Mutating a minibinder against a polyketide cyclase

The surface that the minibinder covered on its target, a polyketide cyclase from Alphaproteobacteria, combined a helical stretch with neighbouring strands and loops. It was rich in aromatic residues, methionines and prolines, interspersed with polar and charged side chains. All structures and binding changes described here came from computation, and none was checked by experiment.

Target sequence: MHELSLTRLIDAPREKLFRAWTDPALIPQWFCPPPWGVSEAHTDVRTGGSTLIVMRGPEGQEFPNRGVYLEVIPNEKIVFTDAYTEAWVPSEKPFMTGILTFEEEEGKTRYTAIVRHWTAEDLAQHEAMGFEQGWGIATDQLEALVKRI

Starting binder sequence: MSAEEERRALRRLIKRAIEFARSGDLFLMADVFPDIGLNGFTADEFFEKALEQHGDELDEEERKAFERAKELMEIYGMALGSPGGIPDSLKR

Computed backbone of the complex, before any changes:
């Protein structure tokens, strides 16, 4: 299995974590580590609904990230992939499927992100580019956001 | 990986990173990152060990190119390490 994962116990209700992942007004506030930001966010939060998150870099780069939800269980689970876009159009180069779970644990949330890749090369690229650092920083920002909303 | 295999891998990867910095070609960057990982390094480990083992072998221009490669890979690594994943333009 070509996967990476992160888990963290966050002192916030799972409803806020789920909202932060799905609300296009909240996504720009946490999603990208500096120096990157989000210039556009769209989420159709249902199985088969499309996503678009456009990342903007410090030198004016814009990288659209398109995908679809494979599974949505309110406040409990989100599965998304870049293997398809709207209307189940196959992507040219799928990279990952993300599996997010939000489990209640003694008044807090056990937040788990599992990211699966099709190839060892894609896994190696993700690891080498700093998955733990980038997702870790994004998760720190997510944690701070959900504690203030 | 043996110490000799590691030294050879680092030398090859330095050459590719310098080539990327000289061209500015994002396609070359998309090849270098997977190659670093497949040889068992994080990007940080690669840059540190490459200079440690081969830094004295680089002339001034090569060292500046290598430092520029590091800057670019740090910038794009933050994008690729974030939850958005990797855009199509960086997948090769």
């Amino acid at each position: 299995m070509h996967e990476l994962s992160l888990t963290r116990l966050i002192d916030a209700p799972r409803e806020k974590l789920f909202r932060a992942w799905t609300d296009p007004a909240l996504i720009p506030q946490w999603f990208c580590p500096p120096p990157w930001g989000v210039s556009e966010a769209h989420t159709d939060v249902r199985t088969g609904g499309s996503t678009l998150i456009v990342m903007r870099g410090p030198e004016g780069q814009e990288f659209p990230n398109r995908g679809v939800y494979l599974e949505v269980i309110p406040n409990e689970k989100i599965v998304f992939t870049d293997a398809y876009t709207e209307a189940w159009v196959p992507s040219e180069k799928p990279f990952m499927t993300g599996i997010l779970t939000f489990e209640e644990e003694e008044g807090k949330t056990r937040y788990t992100a599992i990211v699966r890749h099709w190839t060892a090369e894609d896994l190696a690229q993700h690891e080498a580019m700093g998955f733990e650092q980038g997702w870790g920083i994004a998760t720190d920002q997510l944690e701070a956001l959900v504690k203030r909303i | 990986m043996s110490a000799e295999e590691e030294r050879r891998a680092l030398r090859r990867l330095i050459k590719r990173a310098i080539e990327f910095a000289r061209s500015g070609d994002l396609f070359l960057m998309a090849d270098v990152f997977p190659d670093i990982g497949l040889n068992g390094f994080t990007a940080d480990e690669f840059f540190e060990k490459a200079l440690e083992q081969h830094g004295d072998e680089l002339d001034e221009e090569e060292r500046k190119a290598f430092e520029r490669a590091k800057e670019l890979m740090e910038i794009y690594g933050m994008a690729l390490g974030s939850p958005g994943g990797i855009p199509d333009s960086l997948k090769r």

The 92-residue binder made most of its contacts through its fourth helix and the loop after it, while its second helix lay against the target's helical stretch. Each mutant was made from, and compared with, the working design, meaning the best binder up to that point.

The first mutant was I75Y/S82G. Binder Ile75, in the fourth helix, rested on target Trp36 and Pro58, while loop residue Ser82 touched target Pro33 and hydrogen-bonded through its backbone to Trp135. Predicted affinity increased, and both mutations were kept. Tyr75 also reached target Pro35, and Gly82 preserved the backbone bond. A broad ring may have suited this proline-rich loop, although either mutation could have supplied the gain.

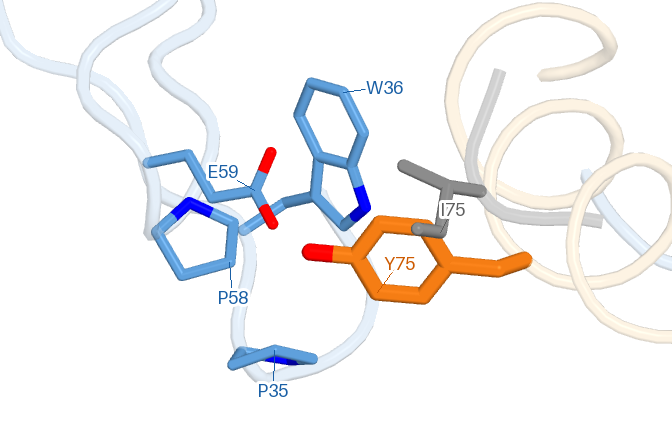
I75Y, with the old side chain in gray, the new one in orange, and target Pro35, Trp36, Pro58 and Glu59 in blue. Each close-up shows one of several predicted models, with close polar atoms joined by dashes; some don't hold up in repeat predictions, and the text doesn't count them.

L38P/L80Y replaced two binder leucines: Leu38 in the second helix, against target Glu121 and Ala124, and Leu80 in the fourth, against target Phe63 and Met129. The pair decreased predicted affinity. Tyr80 added contact with target Trp36, but Pro38 only grazed the surface. Proline may have distorted the second helix, since binder Ala30 and Pro34 also lost their hold on target Gln125.

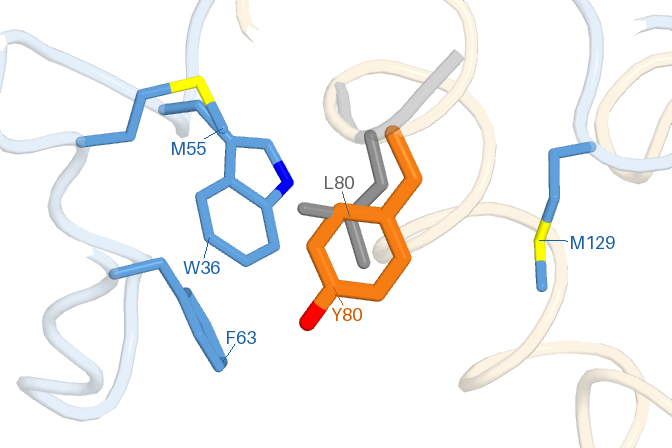
L80Y beside target Trp36, Met55, Phe63 and Met129.

G37N added a side chain to the second helix, where glycine had skimmed target Ala124 and Ala128. Predicted affinity decreased. Asn37 settled against Ala124, but binder Leu38 lost that contact, and hydrogen bonds to target Gln61 and Gln125 disappeared. The added bulk probably nudged the binder out of register.

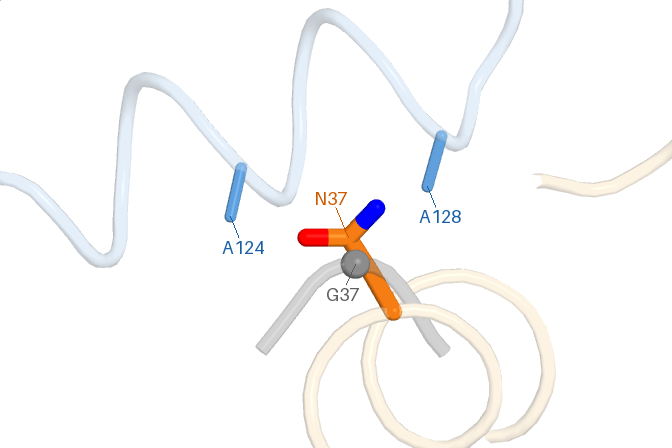
G37N facing target Ala124 and Ala128.

In Y76F/L80V, binder Tyr76 had lain on target Trp36 and hydrogen-bonded to Gln61, while Leu80 had met target Phe63 and Met129. The result was a decrease in predicted affinity. Phe76 touched Trp36 and Phe63 but lacked the bonding hydroxyl, and the shorter Val80 reached only Met129. Either loss could have mattered.

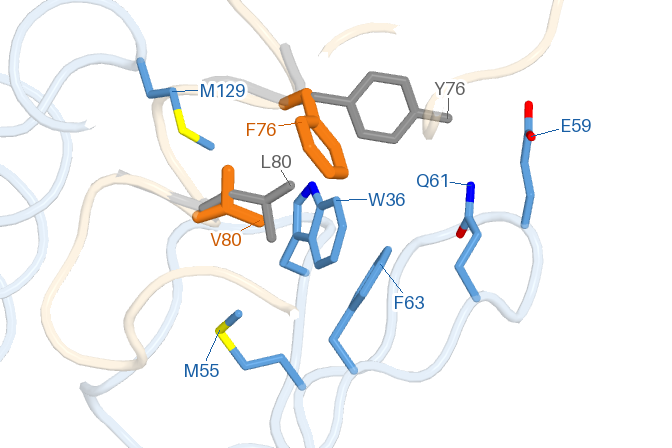
Y76F/L80V among target Trp36, Gln61, Phe63 and Met129.

Y76K/L90T changed the same tyrosine along with loop residue Leu90, which lightly brushed target Phe63 and Gln125. Predicted affinity decreased sharply, and the binder could not be placed reliably. Lysine was plausibly a poor substitute for a ring lying against target Trp36, though its effect was not isolated.

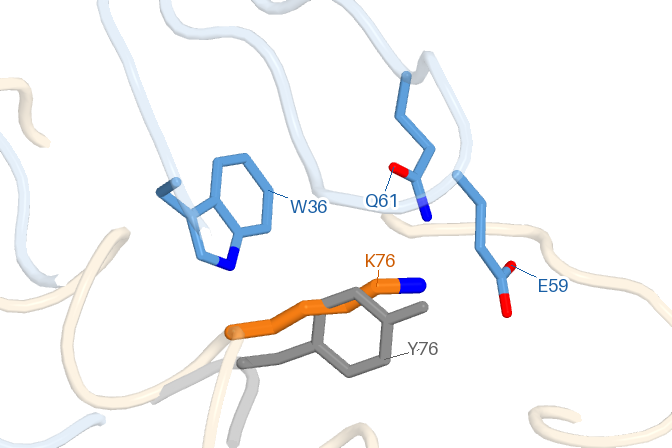
Y76K near target Trp36, Glu59 and Gln61.

G37L/K91E altered the glycine near target Ala124 and Ala128 and a loop lysine that formed a salt bridge with target Asp82 and contacted Lys93 and Phe95. A large decrease in predicted affinity followed, with no dependable model of the complex. Glutamate would be expected to repel Asp82, and leucine may have crowded the target helix.

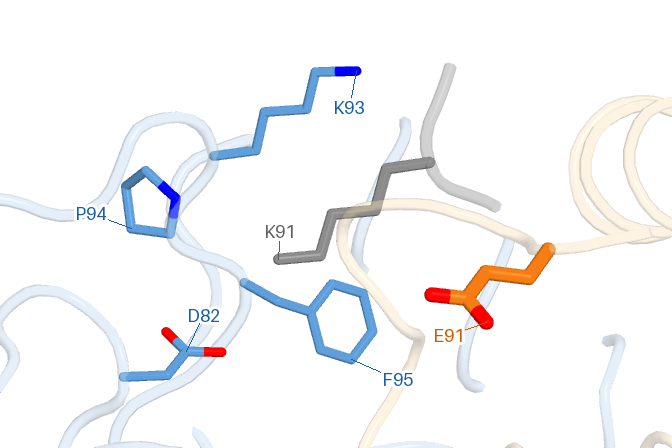
K91E laid onto the earlier design's pose, with target Asp82, Lys93, Pro94 and Phe95.

Both sites of G82R/D88Y lay in the binder's last loop, where the Gly82 backbone bonded to target Trp135 and Asp88 scarcely reached target Lys93. Predicted affinity decreased greatly, leaving the binding geometry uncertain. Position 82 had accommodated serine and glycine, so arginine may simply have been too large.

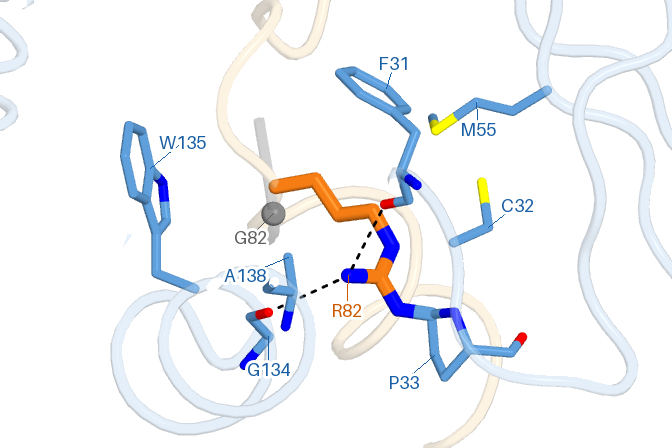
G82R with target Phe31, Pro33, Trp135 and Ala138.

I86R replaced a loop isoleucine nestled against target Phe95, Gln125 and Met129. This mutation decreased predicted affinity. Arg86 formed a salt bridge with target Asp122 and a hydrogen bond to Gln125, but gave up Met129, and binder Lys91 came away from Phe95. The new polar bonds apparently did not repay the lost packing and the cost of stripping water from a charge.

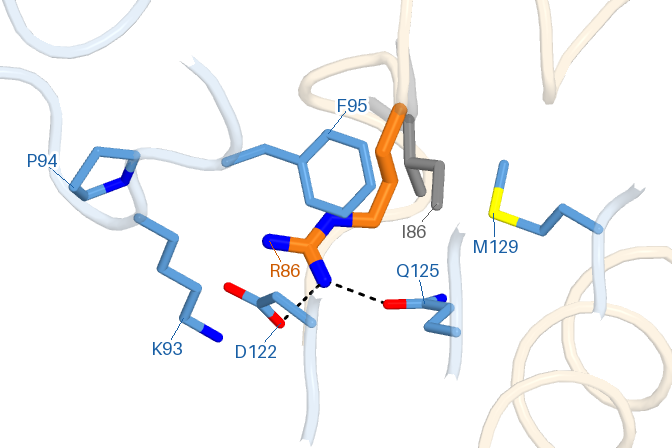
I86R among target Phe95, Asp122, Gln125 and Met129.

In A79Q/P83L, binder Ala79 in the fourth helix had touched target Pro33 and Trp36, and loop residue Pro83 had sat among target Trp21, Phe31, Trp135 and Ala138. Predicted affinity decreased steeply, and no trustworthy arrangement emerged. Either larger side chain could have clashed, and removing proline may have loosened the loop.

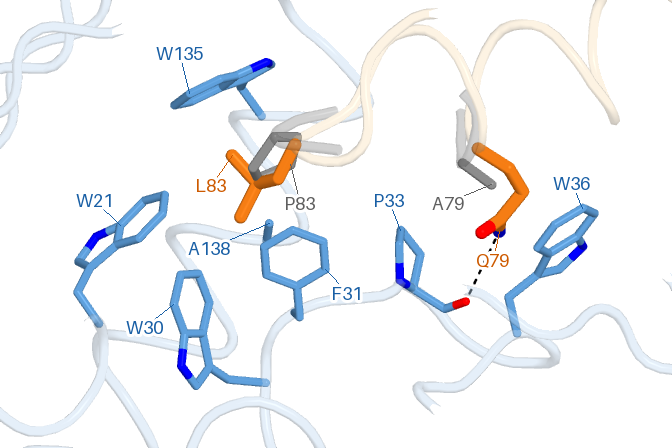
A79Q/P83L with target Trp21, Phe31, Pro33, Trp36 and Trp135.

L80K/D88E exchanged the binder leucine on target Phe63 and Met129 and the aspartate at the edge of target Lys93. There was a large decrease in predicted affinity, and the binder's position was unresolved. Putting a charge into a hydrophobic patch seemed a likelier cause than lengthening a peripheral acid.

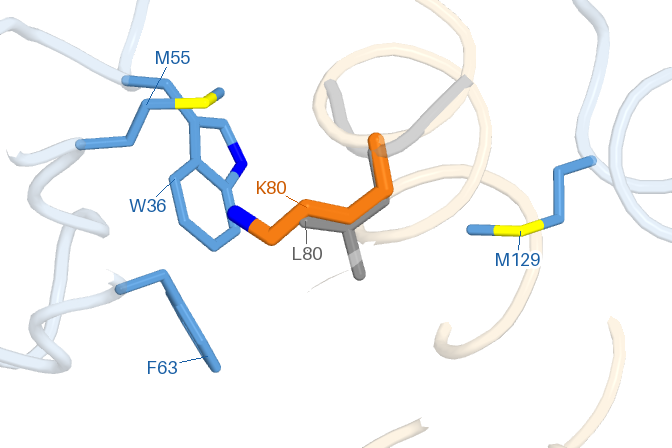
L80K facing target Trp36, Met55, Phe63 and Met129.

L51E/A79P involved Leu51 in the binder's third helix, which had no lasting target contact, and Ala79, which lay on target Pro33 and Trp36. Predicted affinity increased greatly, and this mutant became the working design. Glu51 stayed off the interface, while Pro79 fitted against target Trp36 and Met55. Binder Ala43, Asp44 and Tyr75 gained hydrogen bonds to target Ala128, Gln133 and Trp36, respectively. The compact, rigid proline may have filled space and steadied the backbone, although Glu51 could have contributed indirectly.

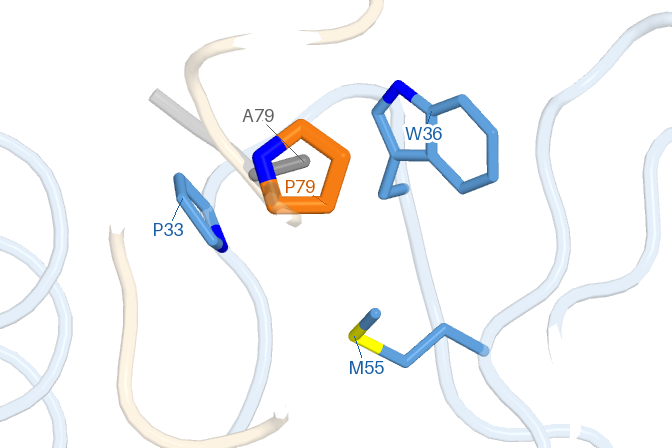
A79P beside target Pro33, Trp36 and Met55.

L38A/G84M shortened the binder leucine on target Glu121 and Ala124 and enlarged a loop glycine in faint contact with target Phe31, Met55, Asn65 and Met96. Predicted affinity decreased markedly, with no convincing bound structure. Methionine may have lacked room, while alanine offered less surface for packing.

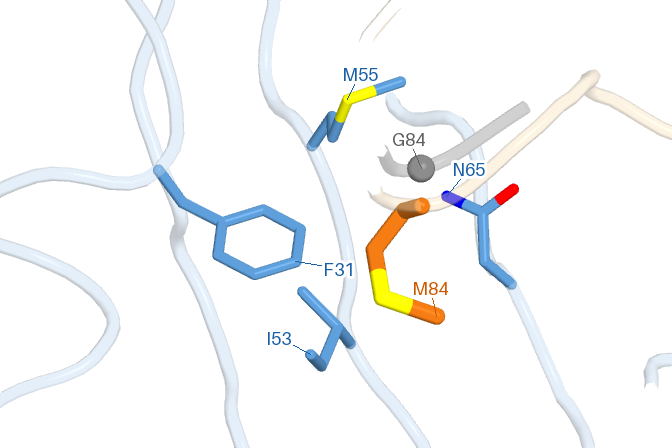
G84M among target Phe31, Ile53, Met55 and Asn65.

Y75F/M78L fell within the fourth helix. Binder Tyr75 covered target Pro35, Trp36 and Pro58 and hydrogen-bonded to Gln61, while Met78 leaned on target Pro33. The mutant showed a large decrease in predicted affinity and could not be positioned with confidence. Loss of the hydroxyl, or the exchange of flexible methionine for branched leucine, might have been responsible.

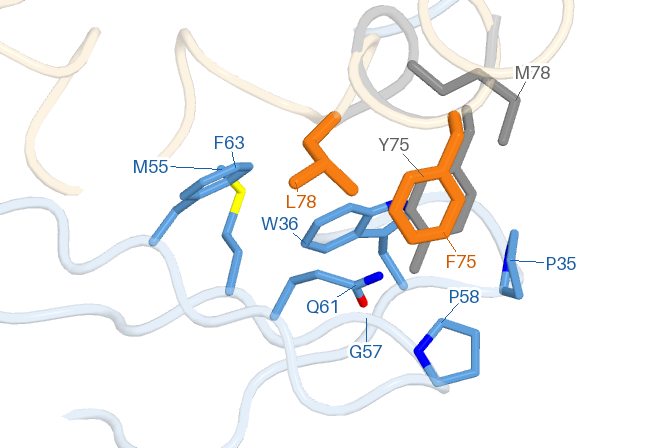
Y75F/M78L laid onto the earlier design's pose, with target Pro35, Trp36, Pro58 and Gln61.

F33W/M78L combined the same methionine mutation with a change to second-helix Phe33, which rested on target Ala128 and Met129. Predicted affinity again decreased sharply, without a reliable structure. The shared M78L thus came under suspicion, but it was never tested alone, and tryptophan could itself have been too bulky.

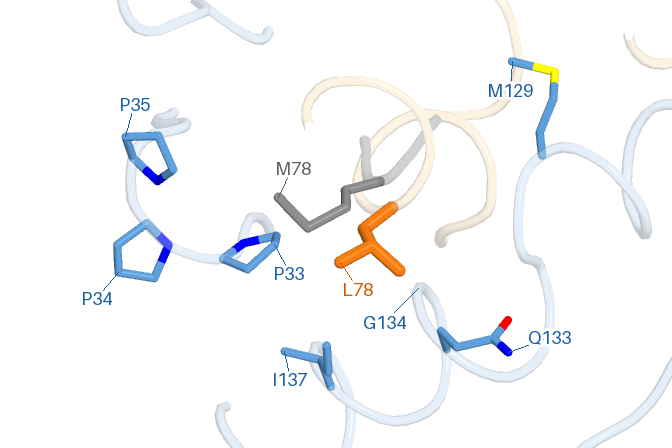
M78L near target Pro33, Met129, Gln133 and Ile137.

In F27K/D44S, Phe27 in the binder's second helix had made no persistent target contact, whereas Asp44 in the third had hydrogen-bonded to target Gln133. Predicted affinity increased, and both mutations were carried forward. Neither new residue engaged the target steadily, although binder Tyr75 gained a hydrogen bond to the backbone of target Glu59, and Met78 a backbone bond to target Met129. Contacts at the mutated sites did not explain the gain.

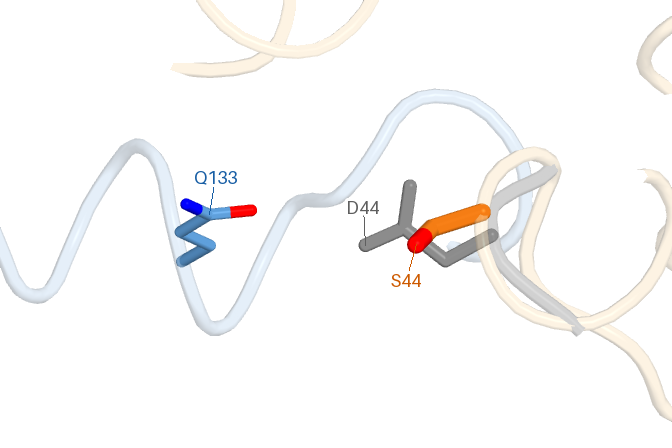
D44S beside target Gln133.

I36A/L80F changed second-helix Ile36, which touched target Ala128, and Leu80, now against target Trp36, Met55 and Phe63. Predicted affinity decreased substantially. Ala36 lost steady contact, and Phe80 traded target Trp36 for Met129. Both the trimmed helix and the ill-fitting ring were possible causes.

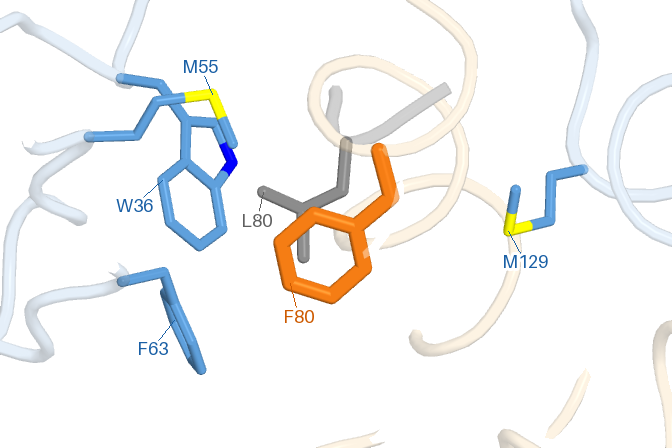
L80F among target Trp36, Met55, Phe63 and Met129.

T42Y replaced a binder loop threonine that just reached target Glu127 and Ala128. It produced a large decrease in predicted affinity. Tyr42 lay against Glu127, but binder Tyr75 lost target Glu59 and Met78 lost target Gly134, while Lys27 approached the like-charged target Lys93. A large ring at the rim may have shifted the whole binder.

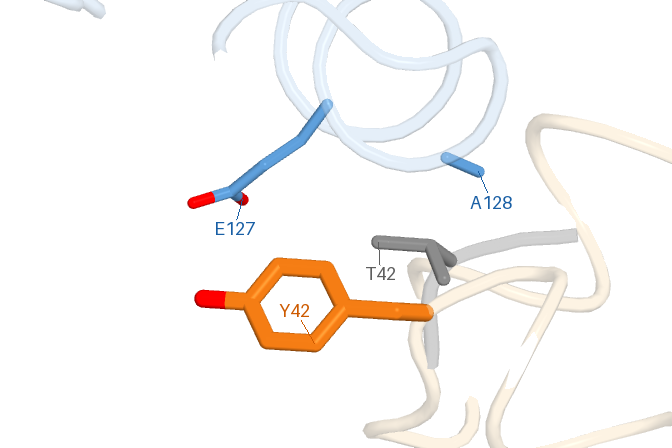
T42Y next to target Glu127 and Ala128.

P34L changed a second-helix proline resting on target Glu121 and Gln125. Predicted affinity increased, and the mutation was retained. Leu34 kept both partners, and binder Ala30 regained its backbone bond to Gln125, while other contacts came and went. Leucine, which has the backbone NH that proline lacks, may have allowed a more regular helix.

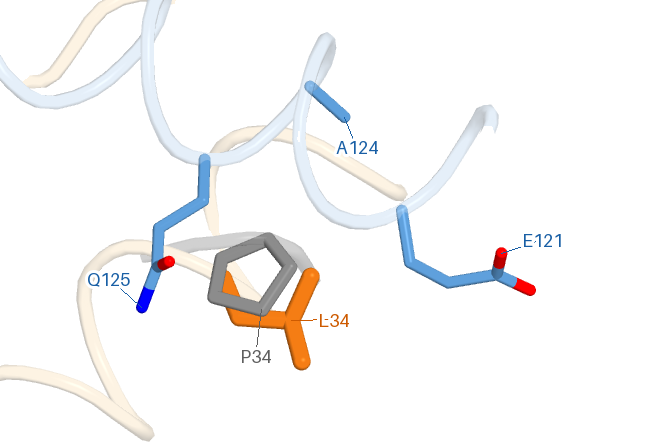
P34L facing target Glu121, Ala124 and Gln125.

The best design overall carried F27K/P34L/D44S/L51E/I75Y/A79P/S82G. Its interface was modelled with confidence, and its predicted affinity was far above that of the starting binder.

Final binder sequence: MSAEEERRALRRLIKRAIEFARSGDLKLMADVFLDIGLNGFTASEFFEKAEEQHGDELDEEERKAFERAKELMEYYGMPLGGPGGIPDSLKR

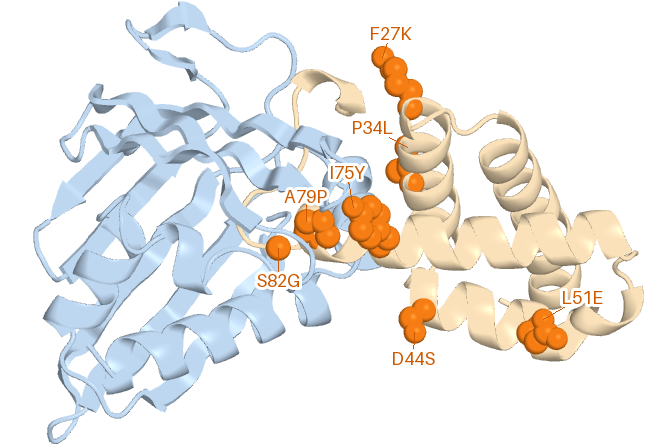
The final complex, with the target in pale blue, the binder in pale orange, and side chains that differ from the start as orange spheres.

The predictions favored a closely fitted, mainly hydrophobic interface centred on the binder's fourth helix and following loop. Tyrosines at 75 and 76 supplied rings for target Trp36 and hydroxyls able to reach Gln61. Methionine at 78 met target Pro33, proline at 79 met Trp36 and Met55, and leucine at 80 met Phe63 and Met129. In the loop, the preferred residues were glycines at 82 and 84, proline at 83 against target Phe31 and Trp135, isoleucine at 86 against Phe95, and a positive charge at 91 opposite Asp82. Along the target's helical stretch, the models favored hydrophobic side chains at binder positions 33, 34, 36 and 38, with glycine at 37.

The predictions argued against charges at hydrophobic positions 76, 80 and 86, added bulk at close approaches such as 37, 42, 82 and 84, and proline at 34 or 38. Only the preferences at 34, 37, 42 and 86 rested on single mutations; the others were inferred from paired changes and modelled contacts.